Engineer: The target is the probable glycine cleavage system H protein from Thermoplasma acidophilum: MIMTEVPEGLNYTKTHEWYRKDGNTATIGITDYAQSQMTDIVYVDLPKVGDKKKAGDVLLTIESVKSAEDVYSPITGTVTAVNEEVAKHPESINKDPYGSWLVKMAIESEGEHLSASEYRKLIQ

The starting binder is a nanobody: DVQLVESGGGLVQPGGSLRLSCAASGRTSSIKSMGWFRQAPGKEREFIGAIYVKTGLVYYALSEKGRFTISRDNSKNTLYLQMNSLRPEDTAVYYCAAATKASRLEEYFDYWGQGTLVTVSS

The predicted pose of the binder on its target:
Amino acid sequence: MIMTEVPEGLNYTKTHEWYRKDGNTATIGITDYAQSQMTDIVYVDLPKVGDKKKAGDVLLTIESVKSAEDVYSPITGTVTAVNEEVAKHPESINKDPYGSWLVKMAIESEGEHLSASEYRKLIQ
Amino acid sequence: DVQLVESGGGLVQPGGSLRLSCAASGRTSSIKSMGWFRQAPGKEREFIGAIYVKTGLVYYALSEKGRFTISRDNSKNTLYLQMNSLRPEDTAVYYCAAATKASRLEEYFDYWGQGTLVTVSS
């Protein structure tokens, strides 16, 4: 059994996104569990800076060797940054999913979210 | 809806070259990936390669040996397949396909052209 990392201090979603709030900004990525289920990640279709999203909207798509999976926005807000280094090296997500943030958003409101302990119960 | 029409197929001698074209029309702004496939008589359809429309990145099948080049003219919504050093085993119907999700995986290609026949004969 491969141990799945679930850091404390992050917010999680039922669809396997993590996010961290820093003031009015959310930094968003996919969990260690999500990347392990996808296997090798080969492409990331990032949104544009300025895109407006509602919580639950498709934020971006990640393609692995076996599937193309939608990543859903955990918040309602506006995209303020995208991680172009991860787009150049998508395998970084497999190596360090919590360091490989995908999108930053200005927060209007938060959708449904889970603590680390709640998320661990979801993926057990 | 998206429509795809291939052209440029025909008879060619071994060692020759052909360039196939695929014109896309209809709801072309929804296209995220385009690809080339081929099917030889009696064989399963084979993936050749795909292009991610946003970035222009091209992914070729592992079996591809560098004789084929995929490119796209965004202004004309046209996908190309340049085939060089053609061999009799390249004889097949060549299909253009498009996906509304950024992917190279065949299951995500929902739109297909009618195909264009390439015959390589000695």

Where does it sit?

Analyst: Over target strands carrying Y43, D45, E63 and D70, held mainly by its CDR2 and CDR3 loops. Numbering is sequential along each chain, not an antibody scheme. All structures, and all verdicts on whether binding rises, falls or holds, are computed rather than measured.

Engineer: The first step is T55D in CDR2, where threonine touches and hydrogen-bonds to target Y43. Is it predicted to bind more strongly?

Analyst: Yes, it appears to, and it becomes the baseline. Aspartate keeps both interactions, so the contacts alone don't explain the gain.

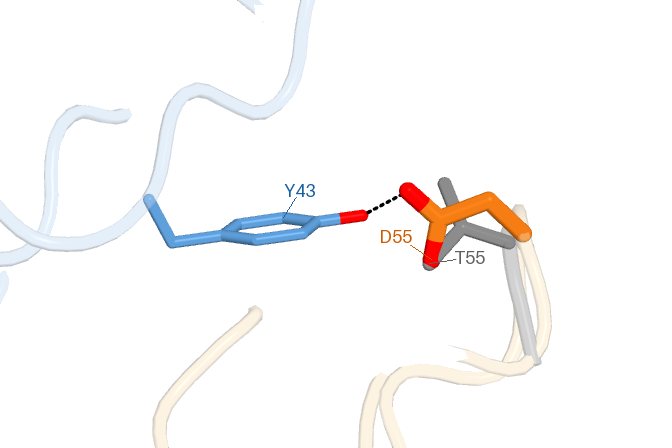
T55D beside target Y43, with the old side chain gray, the new one orange and the target blue. These views use one predicted model apiece and draw its polar contacts as dashes; a bond that most other predictions lack is treated as absent in the text.

Engineer: E107K/D110G changes two CDR3 residues with no lasting target contact. Is this predicted to be the better binder?

Analyst: Yes, predicted better, and both mutations carry forward. K107 hydrogen-bonds to the backbone of target K66, while G110 makes no stable contact. The new bond may help, as may shedding negative charge near an acidic site, but neither mutation is isolated.

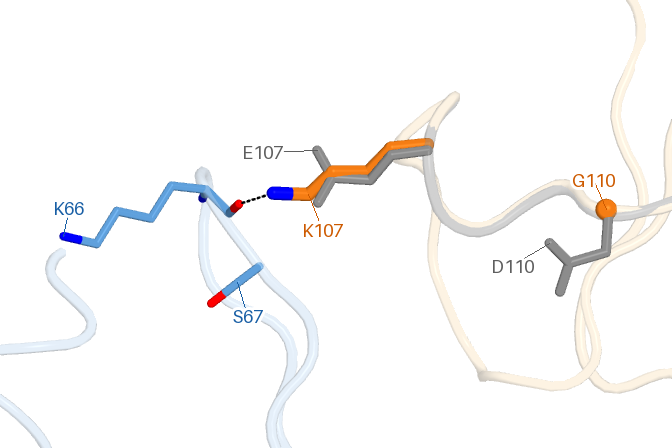
E107K/D110G with target K66 and S67.

Engineer: In CDR2, Y52 rests on target Y43 and hydrogen-bonds to E63. What is expected of Y52R relative to the baseline?

Analyst: Likely severely impaired. No reliable bound arrangement emerges. Arginine could in principle pair with E63, but probably cannot replace the aromatic ring's fit against Y43.

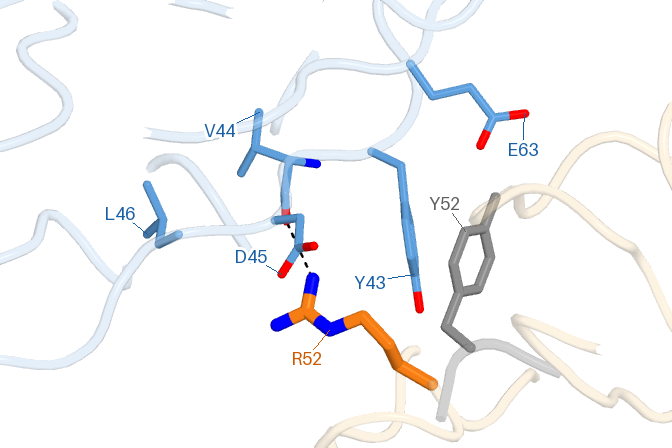
Y52R with target Y43, D45 and E63.

Engineer: In CDR3, L105 lies against target K66 and S67, while Y108 touches S67 and A68 and bonds to the latter's backbone. Is L105G/Y108S predicted to bind more strongly?

Analyst: No, it appears to bind far more weakly, and its placement is uncertain. Removing two large side chains probably strips the packing from this stretch.

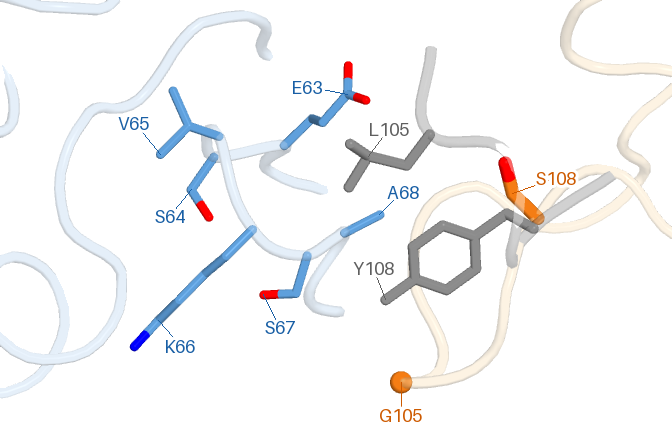
L105G/Y108S overlaid on the earlier pose, with target K66, S67 and A68.

Engineer: In the same loop, A102 nestles against target Y43 and D45. R104 touches target V42 and holds E63 by a salt bridge and a backbone hydrogen bond. Is A102W/R104K the better binder?

Analyst: No, predicted much worse, with no dependable pose. Tryptophan may be too bulky, or lysine may miss arginine's broader hydrogen bonding.

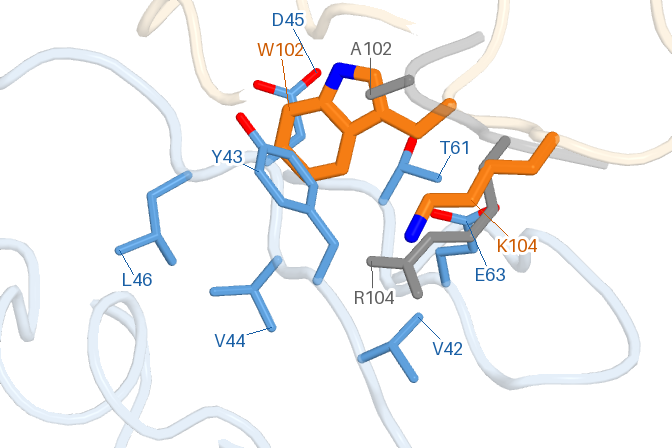
A102W/R104K overlaid on the earlier pose, with target V42, Y43, D45 and E63.

Engineer: CDR2's K54 forms a salt bridge with target D45 and bonds to the L46 backbone. CDR3's A99 has no regular partner. How should K54S/A99S compare?

Analyst: Likely far below the baseline, with its position unresolved. Serine is uncharged and probably too short for lysine's contacts, though A99S could also contribute.

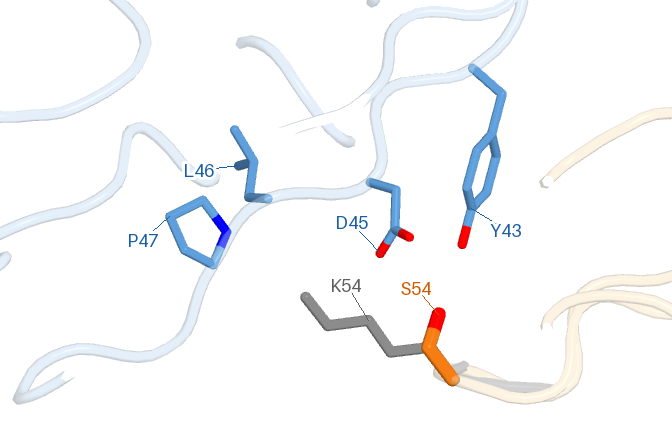
K54S overlaid on the earlier pose, with target D45 and L46.

Engineer: L105S alone replaces the leucine against target K66 and S67. Is stronger binding predicted?

Analyst: No, it appears much weaker, and finds no clear docking position. Losing leucine is costly even with binder Y108 intact, presumably because small, polar serine offers little packing surface.

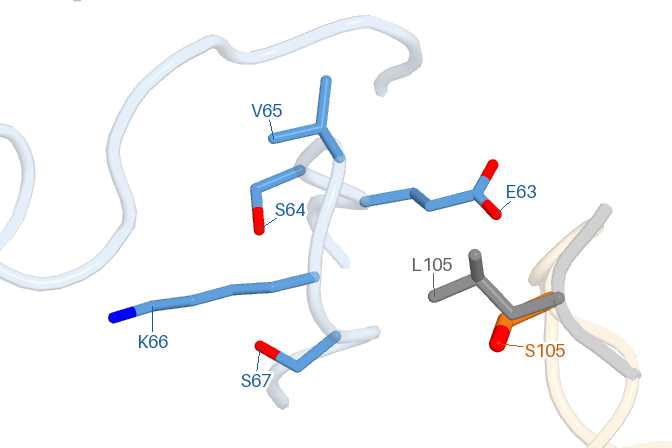
L105S overlaid on the earlier pose, with target K66 and S67.

Engineer: L105V puts valine at that same contact. Is it predicted better?

Analyst: No, predicted far worse, again without a trustworthy pose. Hydrophobicity alone seems insufficient: valine is shorter and branches nearer the backbone, so it may not reach where leucine does.

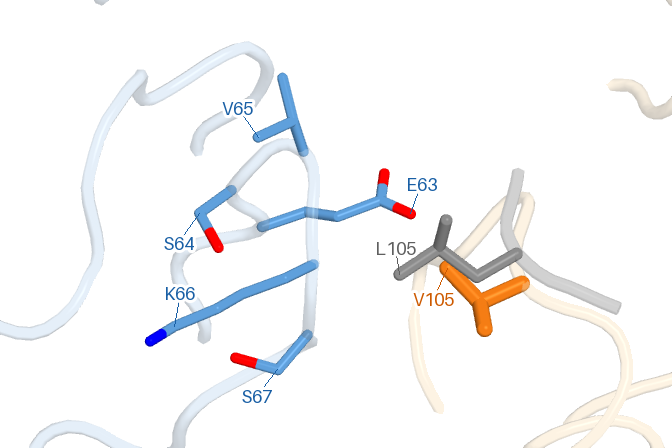
L105V with target residues E63 through S67.

Engineer: K54R swaps the lysine holding target D45 and the L46 backbone for arginine. What is the expected outcome?

Analyst: Likely greatly improved, making it the new baseline. R54 keeps the backbone bond, lies against D45 and L46, and forms a salt bridge with target E84. Neither it nor binder K32 retains a salt bridge to D45, but arginine's longer reach and flat charged tip seem to more than compensate.

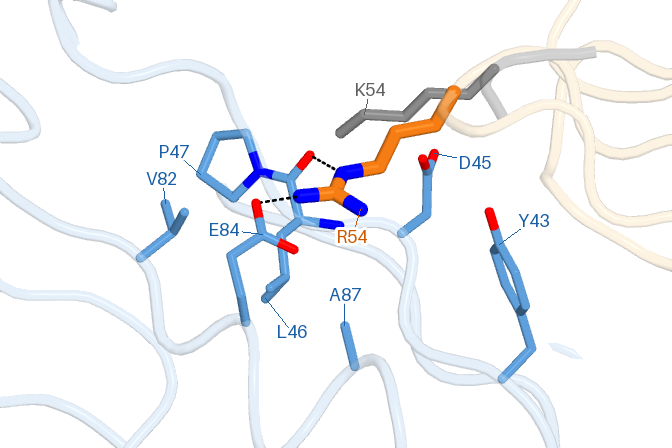
K54R with target D45, L46 and E84.

Engineer: R54N/L105W changes that arginine and the leucine beside target K66 and S67. Is it predicted to bind more tightly?

Analyst: No, it appears far weaker and cannot be placed reliably. Asparagine cannot form the salt bridge to target E84, and tryptophan may crowd its neighbours. Either could be responsible.

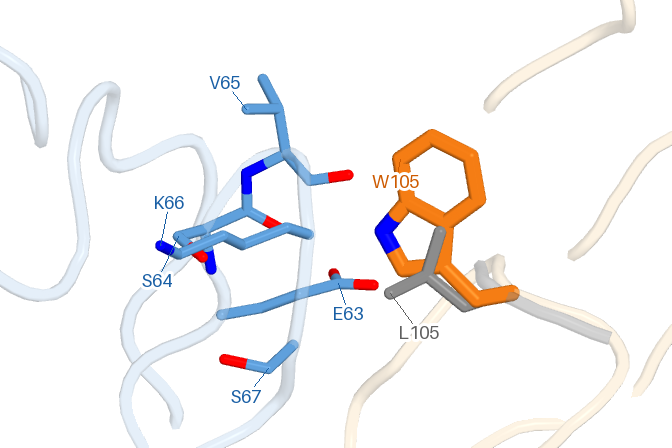
L105W overlaid on the earlier pose, with target K66 and S67.

Engineer: D55K reverses the charge of the residue touching and hydrogen-bonding to target Y43. Is that the better binder?

Analyst: No, predicted much worse. K55 leaves Y43 and pairs with target E84, while binder R54 loses that salt bridge and its packing on D45 and L46. Binder K32 regains its bridge to D45, evidently not enough. The new lysine seems to compete with R54 for one partner.

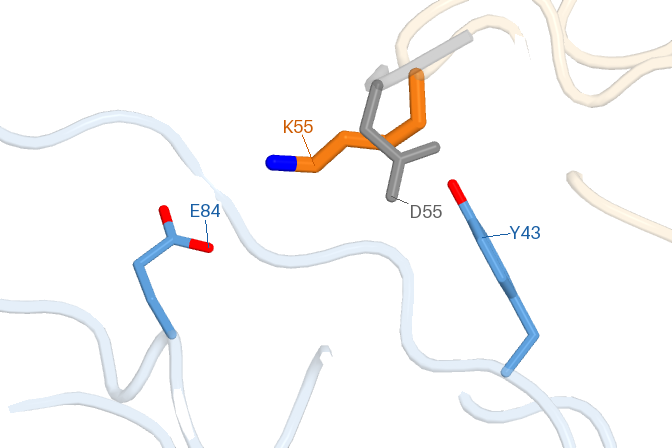
D55K with target Y43 and E84.

Engineer: K32 in CDR1 only grazes target D45, whereas R54 engages D45, L46 and E84. What is expected of K32R/R54Y?

Analyst: Likely heavily impaired, with no settled pose. Losing the positive charge at 54 is the more plausible cause, though K32R is not tested separately.

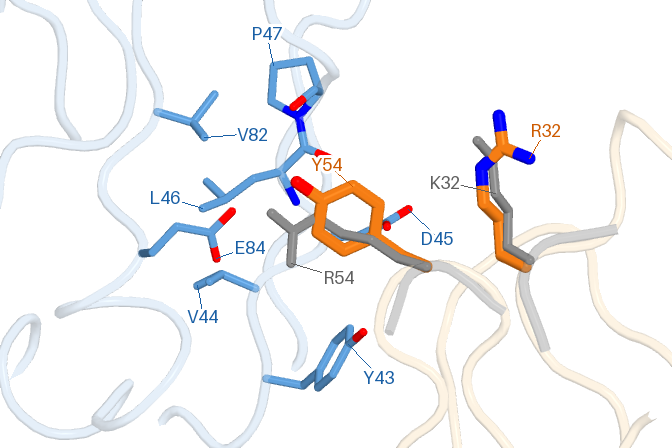
K32R/R54Y overlaid on the earlier pose, with target D45, L46 and E84.

Engineer: R54Y/K107Y replaces the same arginine, plus the lysine bonded to target K66's backbone. Is stronger binding predicted?

Analyst: No, it appears much weaker, and its contacts are uncertain. Both variants containing R54Y fare poorly, which suggests tyrosine is a poor substitute without clearing K107Y.

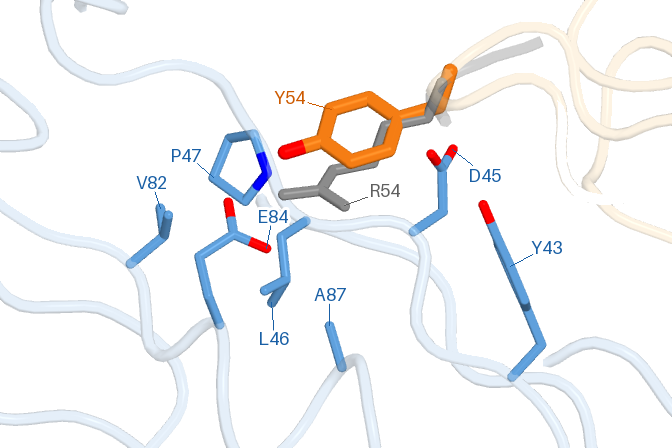
R54Y overlaid on the earlier pose, with target D45, L46 and E84.

Engineer: D55I/A102R alters two residues touching target Y43, with A102 also meeting D45. Is it predicted better?

Analyst: No, predicted far worse, with no convincing placement. Isoleucine's side chain cannot hydrogen-bond to Y43, and arginine may not fit alanine's space.

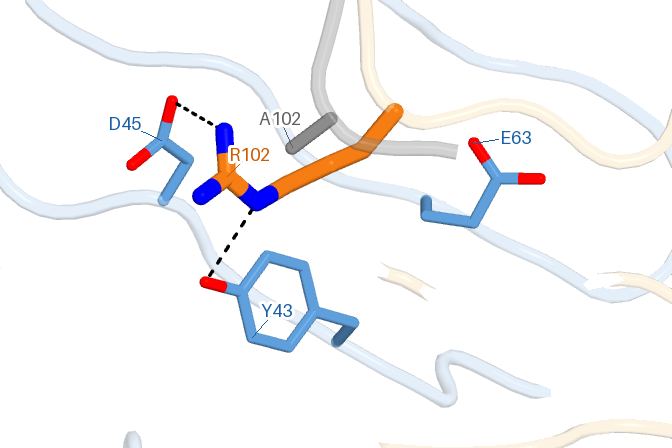
A102R with target Y43, D45 and E63.

Engineer: R54V changes only the arginine spanning target D45, L46 and E84. How should it compare with the baseline?

Analyst: Likely sharply impaired, without a well-defined complex. This isolates position 54, where short, uncharged valine presumably supplies neither the salt bridge nor the hydrogen bond.

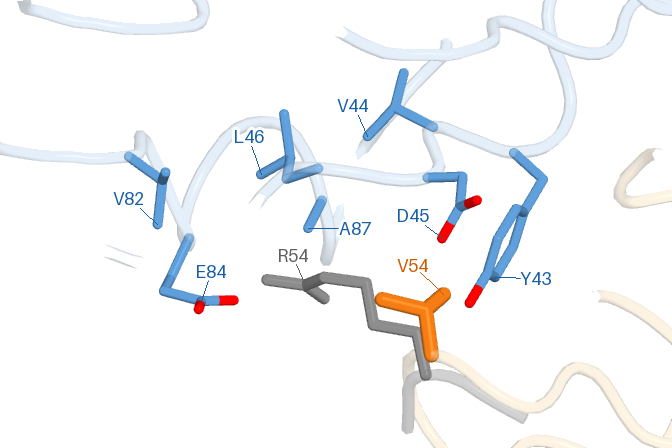
R54V overlaid on the earlier pose, with target D45, L46 and E84.

Engineer: A102K puts lysine where alanine meets target Y43 and D45. Is it predicted to bind more strongly?

Analyst: No, it appears far weaker, with no reliable pose. Despite the nearby acid, space probably matters more than charge, consistent with the tryptophan and arginine variants here.

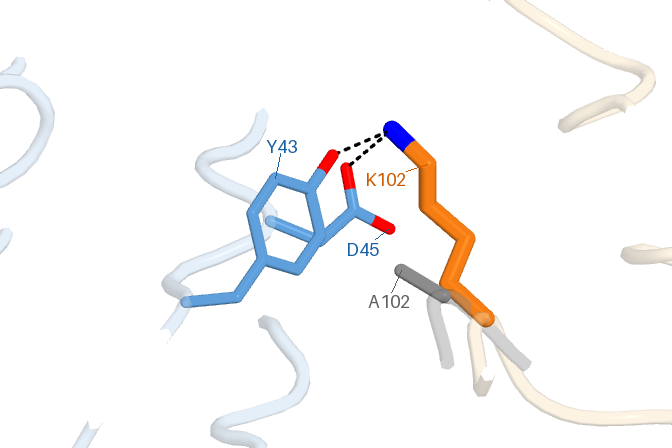
A102K with target Y43 and D45.

Engineer: Which design comes out best overall?

Analyst: T55D/E107K/D110G/K54R, predicted to bind far better than the start, with a confidently modelled interface: DVQLVESGGGLVQPGGSLRLSCAASGRTSSIKSMGWFRQAPGKEREFIGAIYVRDGLVYYALSEKGRFTISRDNSKNTLYLQMNSLRPEDTAVYYCAAATKASRLEKYFGYWGQGTLVTVSS

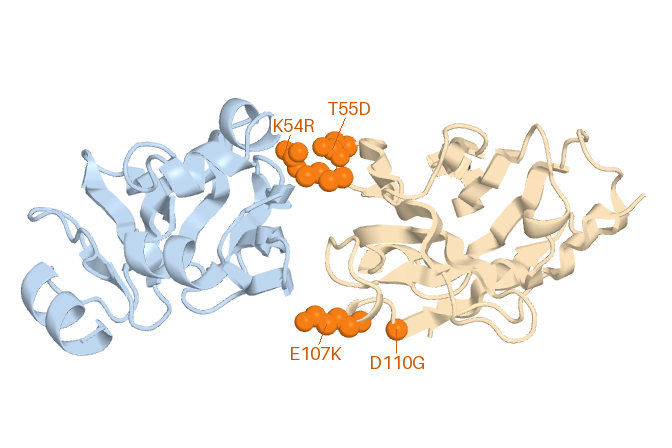
The final complex, with the target pale blue, the binder pale orange and side chains changed from the start as orange spheres.

Engineer: What does this target want from a binder?

Analyst: In CDR2, the predictions favor arginine at 54, reaching target E84 and the L46 backbone, with tyrosine at 52 and aspartate at 55 against target Y43. In CDR3, they favor small alanine at 102 and leucine at 105. Binder R104 holds target E63, and K107 and Y108 bond to the target backbone, though these change only in paired mutations. Binder L57, K101 and S103 also make contacts but remain untested.

The predictions argue against bulk at 102, shorter side chains at 54 or 105, and positive charge at 52 or 55. Although the site is acidic, a basic residue seems to help only where it fits and leaves existing contacts room to work.